# Reading a minibinder interface, swap by swap

The starting design is a 64-residue minibinder with three helices, set against a cyclic nucleotide-binding domain-containing protein. Its third helix lies along a target helix and reaches neighboring strands and loops, while its first helix supports it from the side.

Target sequence: MDINDIIDSIYKLPDASKEALLSDAPEVAYPKGFHLFRANHKNSKFYLMKKGMLHAYTYQSDKKVTFWFGKEGDAIFPLQTLHDNRAGYENIELLEDSVLYELSVDKLHNLYLEDIHIANWGRKFSERECIKSEKLFISRQFKTSLERYQELISEYPDILQRVPLGIIASYLGISQVNLSRIRAKIR

Starting binder: SKKDKEQRQFLLQMLDYYARRLRKLGRDKTADKLEKYAKKNPEDPQILYILVRIGFFQLLISAS

Structure prediction before any mutation:
Amino acid sequence: MDINDIIDSIYKLPDASKEALLSDAPEVAYPKGFHLFRANHKNSKFYLMKKGMLHAYTYQSDKKVTFWFGKEGDAIFPLQTLHDNRAGYENIELLEDSVLYELSVDKLHNLYLEDIHIANWGRKFSERECIKSEKLFISRQFKTSLERYQELISEYPDILQRVPLGIIASYLGISQVNLSRIRAKIR
Amino acid sequence: SKKDKEQRQFLLQMLDYYARRLRKLGRDKTADKLEKYAKKNPEDPQILYILVRIGFFQLLISAS
């Protein structure tokens, strides 16, 4: 997904504002298993996913437990920016070899002060992430594993080809055996 | 485990921090909702983590 399409998907910027946002935004490539963010670490960068897939996870009883997935077109912003000198809350790990655009959090915050359009872009991003998080809350609180699987396949039609079943089962909070049973019911 | 308990305590502390900041901005209903759902799910790190995300982005929206 092109960087211009990613930016416009959040909020359409005037050309001058887009040029300011994207100055010093190098394209970077990282292998599968690379961490963009680690919990308990400070992060100075945010990312726009050009190509690839990632997950957010934590450990529970020494196992990785996946909270959500990211794909092409997503912006990956560290949750630490409101907490000066505090560590981040997320482990963000690439699930495949990925290509991203890398941007400075400090530069973004300075641009918020200088350019109302970029400040609106940041606010629209935050609103979109909040809505996504509220949907995740409702899904996990009130929906069955079957319903959550169907939602996941609808939002990520190619996920079964890109993500190991163990990680999908972790996201759904079920065993791989139960995931196989759920998949059989839909077939 | 002891690490699982420590993680849940950390997430609860962050929710308390965000709720206090939201109240300072006049967003008491949002803060009350975060605290209500955290109390309902005190041992579920996935729900607590999602609530932390909601608190973080709500605070960013409210501060802009």
């Amino acid at each position: 997904m092109d960087i211009n399409d990613i930016i416009d998907s959040i909020y359409k910027l005037p050309d001058a504002s887009k040029e300011a946002l994207l100055s010093d935004a190098p394209e970077v490539a990282y292998p599968k298993g690379f961490h963009l963010f680690r919990a308990n670490h400070k992060n100075s960068k945010f990312y726009l996913m050009k190509k690839g897939m990632l997950h957010a996870y934590t450990y529970q009883s020494d196992k990785k437990v996946t909270f959500w997935f990211g794909k092409e077109g997503d912006a990956i912003f560290p949750l630490q920016t409101l907490h000066d000198n505090r560590a981040g809350y997320e482990n963000i790990e690439l699930l495949e070899d990925s290509v991203l655009y890398e941007l400075s959090v400090d530069k973004l915050h300075n641009l918020y002060l200088e350019d109302i359009h970029i400040a609106n872009w940041g606010r629209k991003f935050s609103e979109r992430e909040c809505i996504k998080s509220e949907k995740l809350f409702i899904s996990r609180q009130f929906k069955t594993s079957l319903e959550r699987y169907q939602e996941l396949i609808s939002e990520y039609p190619d996920i079964l080809q890109r993500v190991p079943l163990g990680i999908i089962a972790s996201y759904l909070g079920i065993s791989q055996v139960n995931l196989s049973r759920i998949r059989a019911k839909i077939r | 485990s002891k690490k699982d308990k420590e993680q849940r305590q950390f997430l609860l502390q962050m929710l308390d921090y965000y709720a206090r900041r939201l109240r300072k901005l006049g967003r008491d209903k949002t803060a009350d909702k975060l605290e209500k759902y955290a109390k309902k799910n005190p041992e579920d790190p996935q729900i607590l983590y999602i609530l932390v995300r909601i608190g973080f982005f709500q605070l960013l929206i409210s501060a802009s």

Every structure and binding effect described here is predicted by computer, not measured.

On the binder's third helix, Ile47, Ile50 and Leu51 gather around target Phe137, and Arg53 forms salt bridges with target Glu90 and Glu129. Each variant carries several binder swaps and is compared with the parent sequence, meaning the best design so far.

## The third helix and its flanking contacts

What happens with F57L/L60M, late in the third helix?

Result: The variant ranks worse. Binder Phe57 rests against target Leu79, Ser126, Glu129 and Cys130, and the smaller leucine no longer reaches Leu79. Binder residue 60 shifts from target Leu82 to His83, while binder Phe56 loses target Phe77 and Leu82. Thinner nonpolar packing may outweigh new polar links to target Gln80 and Asp84. The parent sequence stays.

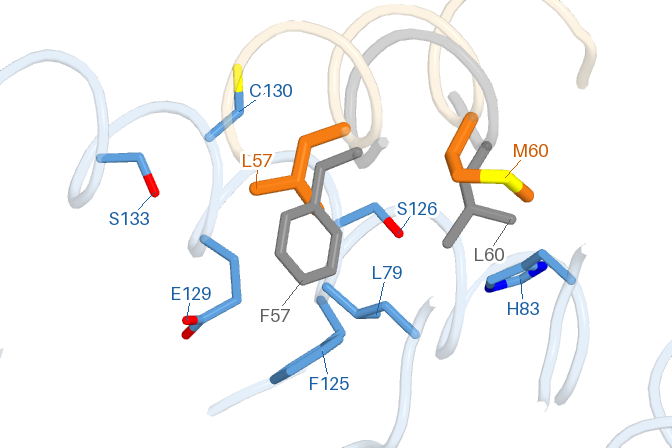
F57L/L60M near target Leu79, His83 and Cys130, with old side chains gray, new ones orange and target residues blue. Each close-up shows one of several predicted models, with close polar atoms joined by dashes; the discussion ignores those that don't recur across predictions.

How does D4T/Y17Q/I54R fare, spanning the first and third helices?

Result: Predicted affinity is far lower, so the swaps are dropped. Binder Thr4 lacks the aspartate's hydrogen bonds to target Ser61, and Gln17 only grazes target His83, where the tyrosine ring packs. Binder Arg54 makes little contact with target Ser133 and Glu134, which isoleucine fits against. Binder Arg53 also loses its bridge to target Glu90, so the cost may be shared.

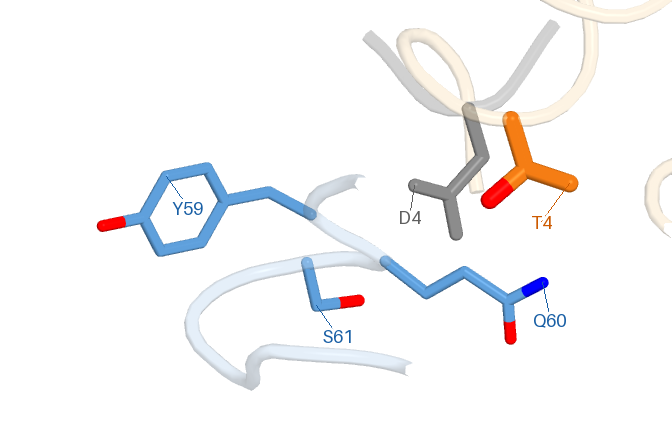
D4T beside target Tyr59, Gln60 and Ser61.

What does I47K/R53V/F56H do along the third helix?

Result: It is far inferior by the score and is set aside. No reliable pose emerges, so only the parent sequence's contacts offer clues. Lysine puts a positive charge where binder Ile47 meets target Phe137 and Arg140. Valine cannot form binder Arg53's salt bridges, and histidine is more polar than binder Phe56, which lies on target Phe77, Leu79 and Leu82.

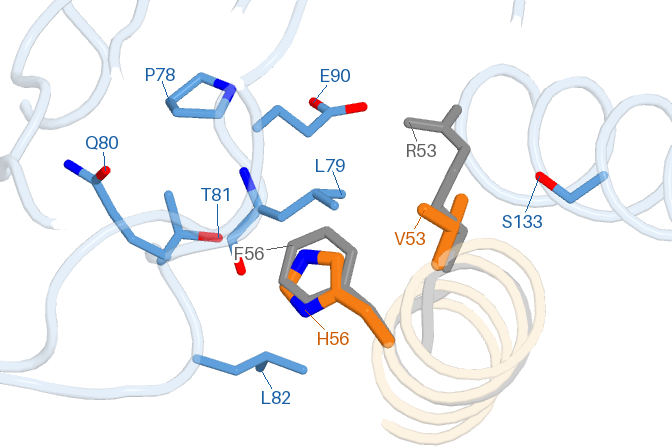
R53V/F56H overlaid on the parent sequence's pose, near target Leu79, Leu82 and Glu90.

## Around target Phe137 and Tyr89

Where does F10A/I50K rank?

Result: Far worse than the parent sequence, which is retained. The model cannot place this variant with confidence. Alanine removes the binder ring that lies against target Tyr89. Lysine replaces binder Ile50 beside target Leu136 and Phe137, where burying a charge would plausibly be costly.

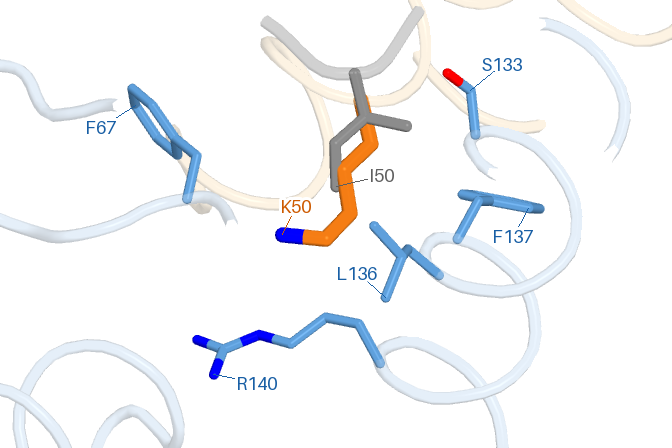
I50K with target Phe67, Leu136, Phe137 and Arg140.

What follows from L51K/V52R, in the middle of the third helix?

Result: Predicted affinity is much lower, and neither swap is kept. In the parent sequence, binder Leu51 touches target Phe137 and binder Val52 touches target Tyr89. Long, charged side chains may suit these ring contacts poorly, though the variant's placement is too uncertain to show it.

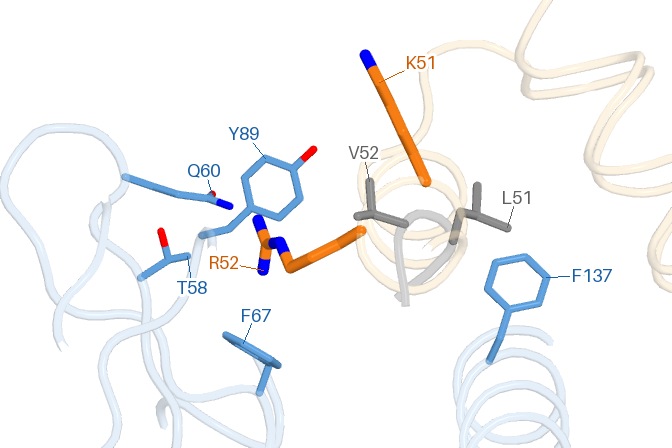
L51K/V52R near target Phe67, Tyr89 and Phe137.

How does Y49F/R53H/F57I compare?

Result: The variant ranks far worse and is discarded, with no trustworthy pose. Phenylalanine lacks the hydroxyl through which binder Tyr49 can hydrogen-bond to target Glu90. Histidine, shorter and mostly neutral, is unlikely to replace binder Arg53 between target Glu90 and Glu129. Isoleucine also removes the binder's Phe57 ring from beside target Leu79.

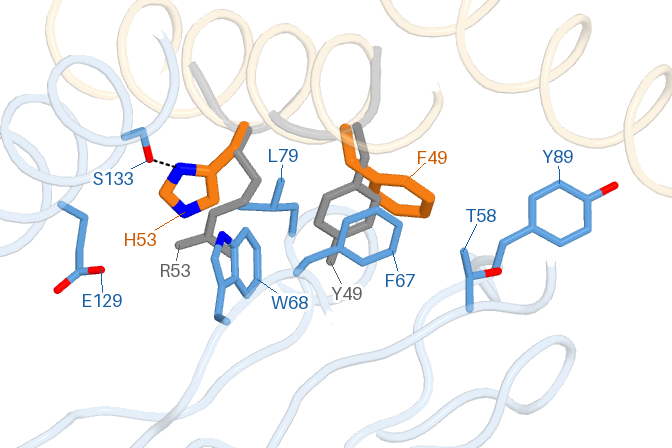
Y49F/R53H among target Phe67, Trp68, Tyr89 and Glu129.

What about N41Q/I47Y, in a binder loop and the helix after it?

Result: This pair is far inferior by the score, leaving the parent sequence in place. Binder Asn41 only brushes target Gln141, whereas binder Ile47 sits against target Phe137 and Arg140. A tyrosine ring might crowd that spot, but without a dependable pose this remains a guess.

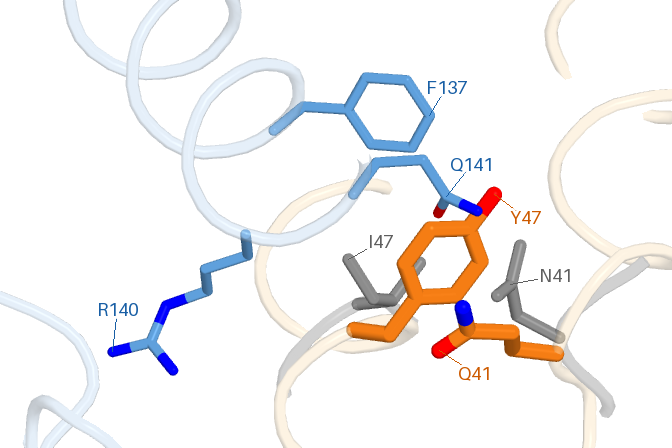
N41Q/I47Y superimposed on the parent sequence's pose, beside target Phe137, Arg140 and Gln141.

What is the effect of Q46Y/I54L/F57W?

Result: Predicted affinity is far lower, and the variant goes no further. Binder Gln46 fits against target Val65 and Phe67 and hydrogen-bonds to Arg140, an arrangement a rigid ring may not reproduce. Leucine changes the branching of binder residue 54 beside target Ser133, and tryptophan adds bulk at 57 near target Cys130. The pose is unresolved, so no single cause stands out.

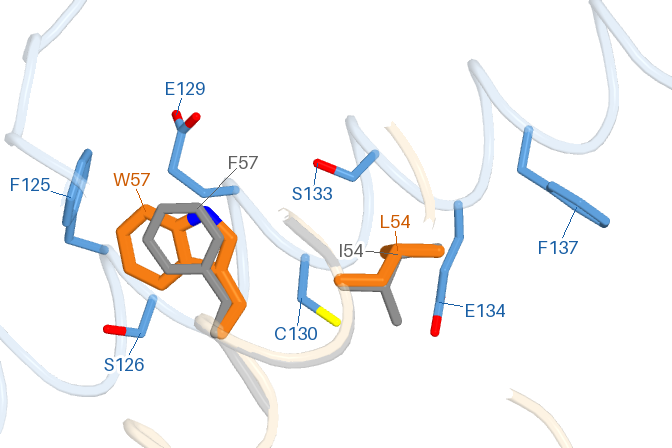
I54L/F57W laid onto the parent sequence's pose, with target Glu129, Cys130, Ser133 and Phe137.

How does the design respond to F10K/I50Y/F57L?

Result: It ranks far better and becomes the parent sequence. Binder Tyr50 keeps isoleucine's contacts with target Leu136 and Phe137, trades Ser133 for Phe67 and Arg140, and hydrogen-bonds to the Phe67 backbone. A ring tipped with a hydroxyl seems well suited to a nonpolar site with a backbone partner nearby. Binder Lys10 still touches target Tyr89 and adds a hydrogen bond to target Asn40, while binder Leu57 exchanges target Leu79 for Phe77.

Elsewhere, binder Gln46 gains a hydrogen bond to the backbone of target Tyr171. Tyr50 is an appealing explanation, but no swap is isolated, and F57L also appears in the variant with L60M that ranks worse.

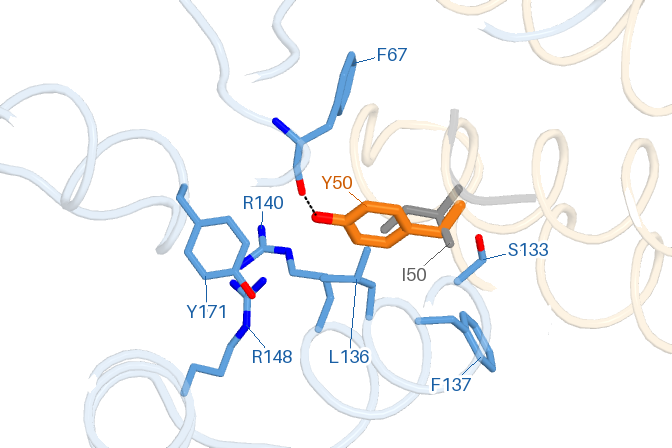
I50Y among target Phe67, Leu136, Phe137, Arg140 and Tyr171.

## The ends of the third helix and their neighbors

What comes of D4I/I54V/I61L?

Result: The variant is far inferior by the score and is not adopted. None of the new residues holds a stable contact with the target. Isoleucine cannot make binder Asp4's side-chain hydrogen bonds to target Ser61. Valine shortens binder Ile54, which reaches target Phe137, and leucine reshapes binder Ile61, which meets target Ser126, Glu127 and Cys130. Other contacts vanish too, suggesting a shift of the whole binder.

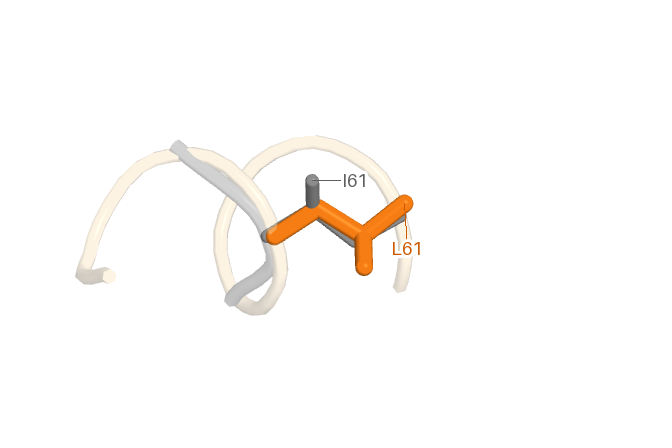
I61L with the parent sequence laid onto the variant's pose, and no target residue close enough to draw.

Where does F56A/Q58S/L59V leave the design?

Result: It ranks far worse, so the parent sequence stands. All three side chains shrink, and no convincing pose is found. Binder Phe56 covers target Phe77, Leu79, Gln80 and His83, which alanine could hardly do. Binder Gln58 meets target Cys130 and Leu59 only skims target His83, so the missing ring is the likeliest cause, though unproven.

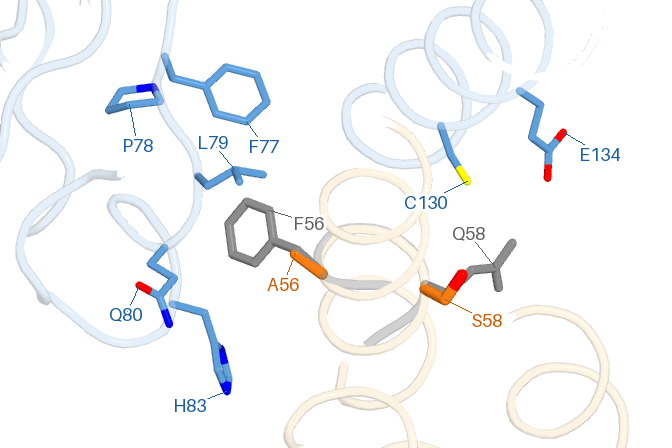
F56A/Q58S on the parent sequence's pose, near target Phe77, Leu79, His83 and Cys130.

And M14I/F56K/L57I?

Result: Predicted affinity is much lower; these swaps are left behind. Lysine brings a charge to the partly nonpolar patch around target Leu79. Isoleucine, which branches close to the backbone and favors helices less, replaces binder Met14 at target Tyr89 and binder Leu57 at target Cys130. Any of these could matter, as the binder's position is uncertain.

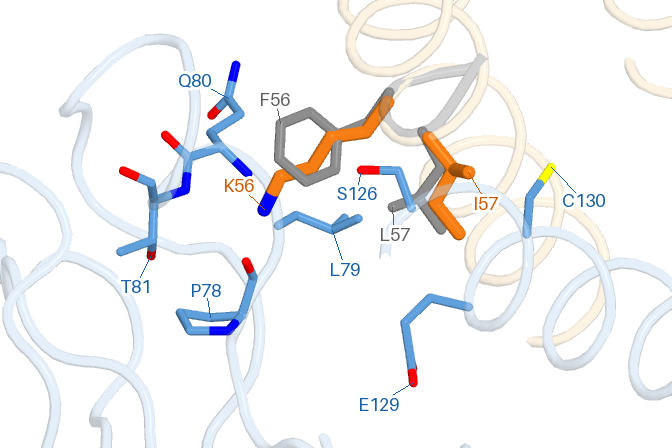
F56K/L57I overlaid on the parent sequence's pose, beside target Leu79, Gln80, Glu129 and Cys130.

What does L11M/P45I bring to the first and third helices?

Result: The variant is superior by the score and takes over as the parent sequence. Binder Pro45 touches only target Gln60, whereas isoleucine also reaches Val65 and Phe67, plausibly covering more nonpolar strand surface. Binder Met11 keeps leucine's contact with target Tyr89. The gain comes despite binder Lys10 losing target Asn40, and binder Met14 and Tyr49 losing target Tyr89. Contacts point toward Ile45, but the swaps are only tested together.

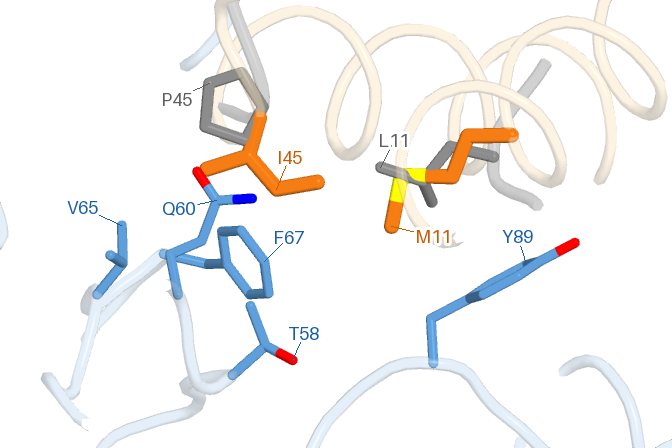
L11M/P45I with target Gln60, Val65, Phe67 and Tyr89.

How does F56W/Q58V turn out?

Result: It ranks about the same, and the parent sequence is unchanged. Binder Trp56 keeps the phenylalanine's contacts with target Leu79, Gln80 and His83 and adds Phe77 and Leu82. Binder Val58 has less contact with target Cys130 than glutamine does, and binder Tyr18 loses its hydrogen bond to target Gln80. Gains and losses may cancel.

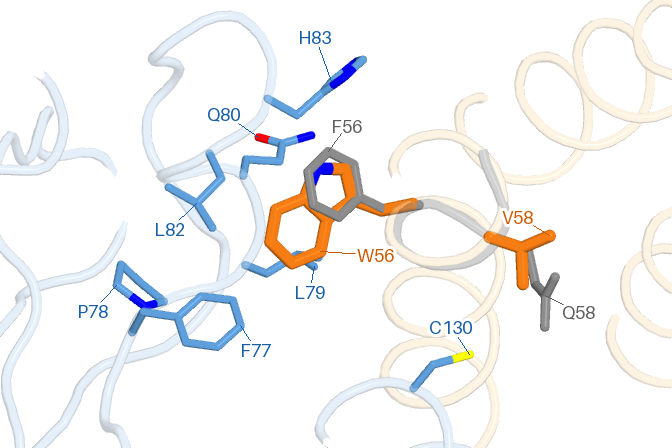
F56W/Q58V near target Phe77, Leu79, Leu82, His83 and Cys130.

What happens with Q46Y/V52I?

Result: Predicted affinity is far lower, and the pair is not carried forward. Binder Gln46 now hydrogen-bonds to target Arg140 and the backbones of target Thr66, Ser170 and Tyr171. Its amide both donates and accepts, in a geometry tyrosine probably cannot match. Isoleucine also enlarges binder Val52 against target Tyr89. No credible pose separates the two effects.

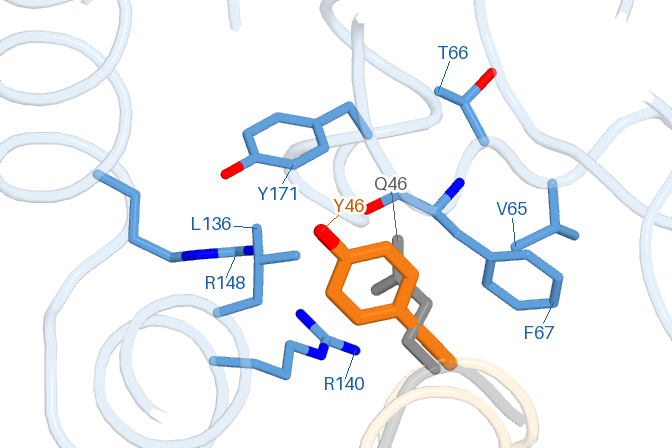
Q46Y placed on the parent sequence's pose, among target Thr66, Phe67, Arg140 and Tyr171.

How does Q46W/F56Y compare?

Result: It ranks far worse, lacks a reliable pose and is dropped. Tryptophan removes the same binder amide, and tyrosine adds a hydroxyl to the binder ring near target Leu79. Every variant with a ring at binder position 46 ranks far worse, which suggests a need for glutamine's slim polar shape, although other swaps are always present.

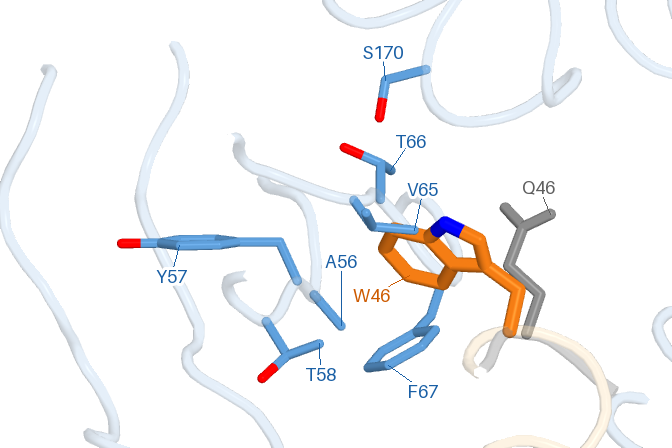
Q46W superimposed on the parent sequence's pose, near target Val65, Thr66, Phe67 and Ser170.

## The whole interface

The best design carries F10K/L11M/P45I/I50Y/F57L. It ranks far better than the start, and its interface is predicted with confidence.

Final binder: SKKDKEQRQKMLQMLDYYARRLRKLGRDKTADKLEKYAKKNPEDIQILYYLVRIGFLQLLISAS

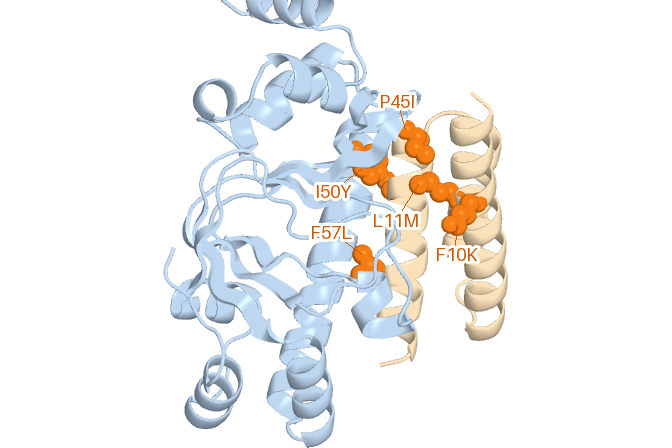
The final complex, with the target pale blue, the binder pale orange and side chains that differ from the start as orange spheres.

The predictions favor an interface carried by the binder's third helix, with nonpolar packing around a few polar anchors. Near the target's strands, they favor Ile45 against target Val65 and Phe67, Gln46 bonding to target backbone and Arg140, and Tyr50 spanning target Phe67 and Phe137. Binder Ile47, Leu51 and Ile54 surround target Phe137, while Val52 and Met11 meet target Tyr89.

Further along, they favor keeping binder Arg53 opposite target Glu129, phenylalanine or tryptophan at 56 over target Leu79, and Leu57 and Ile61 near target Cys130. At the edge, binder Asp4 supplies hydrogen bonds to target Ser61.

They disfavor variants that put positive charges at binder positions 47, 50, 51, 52, 54 or 56, add a ring at 46, shrink 56, or remove Asp4 or Arg53. Because every variant combines swaps, these preferences are inferences rather than tests of single residues.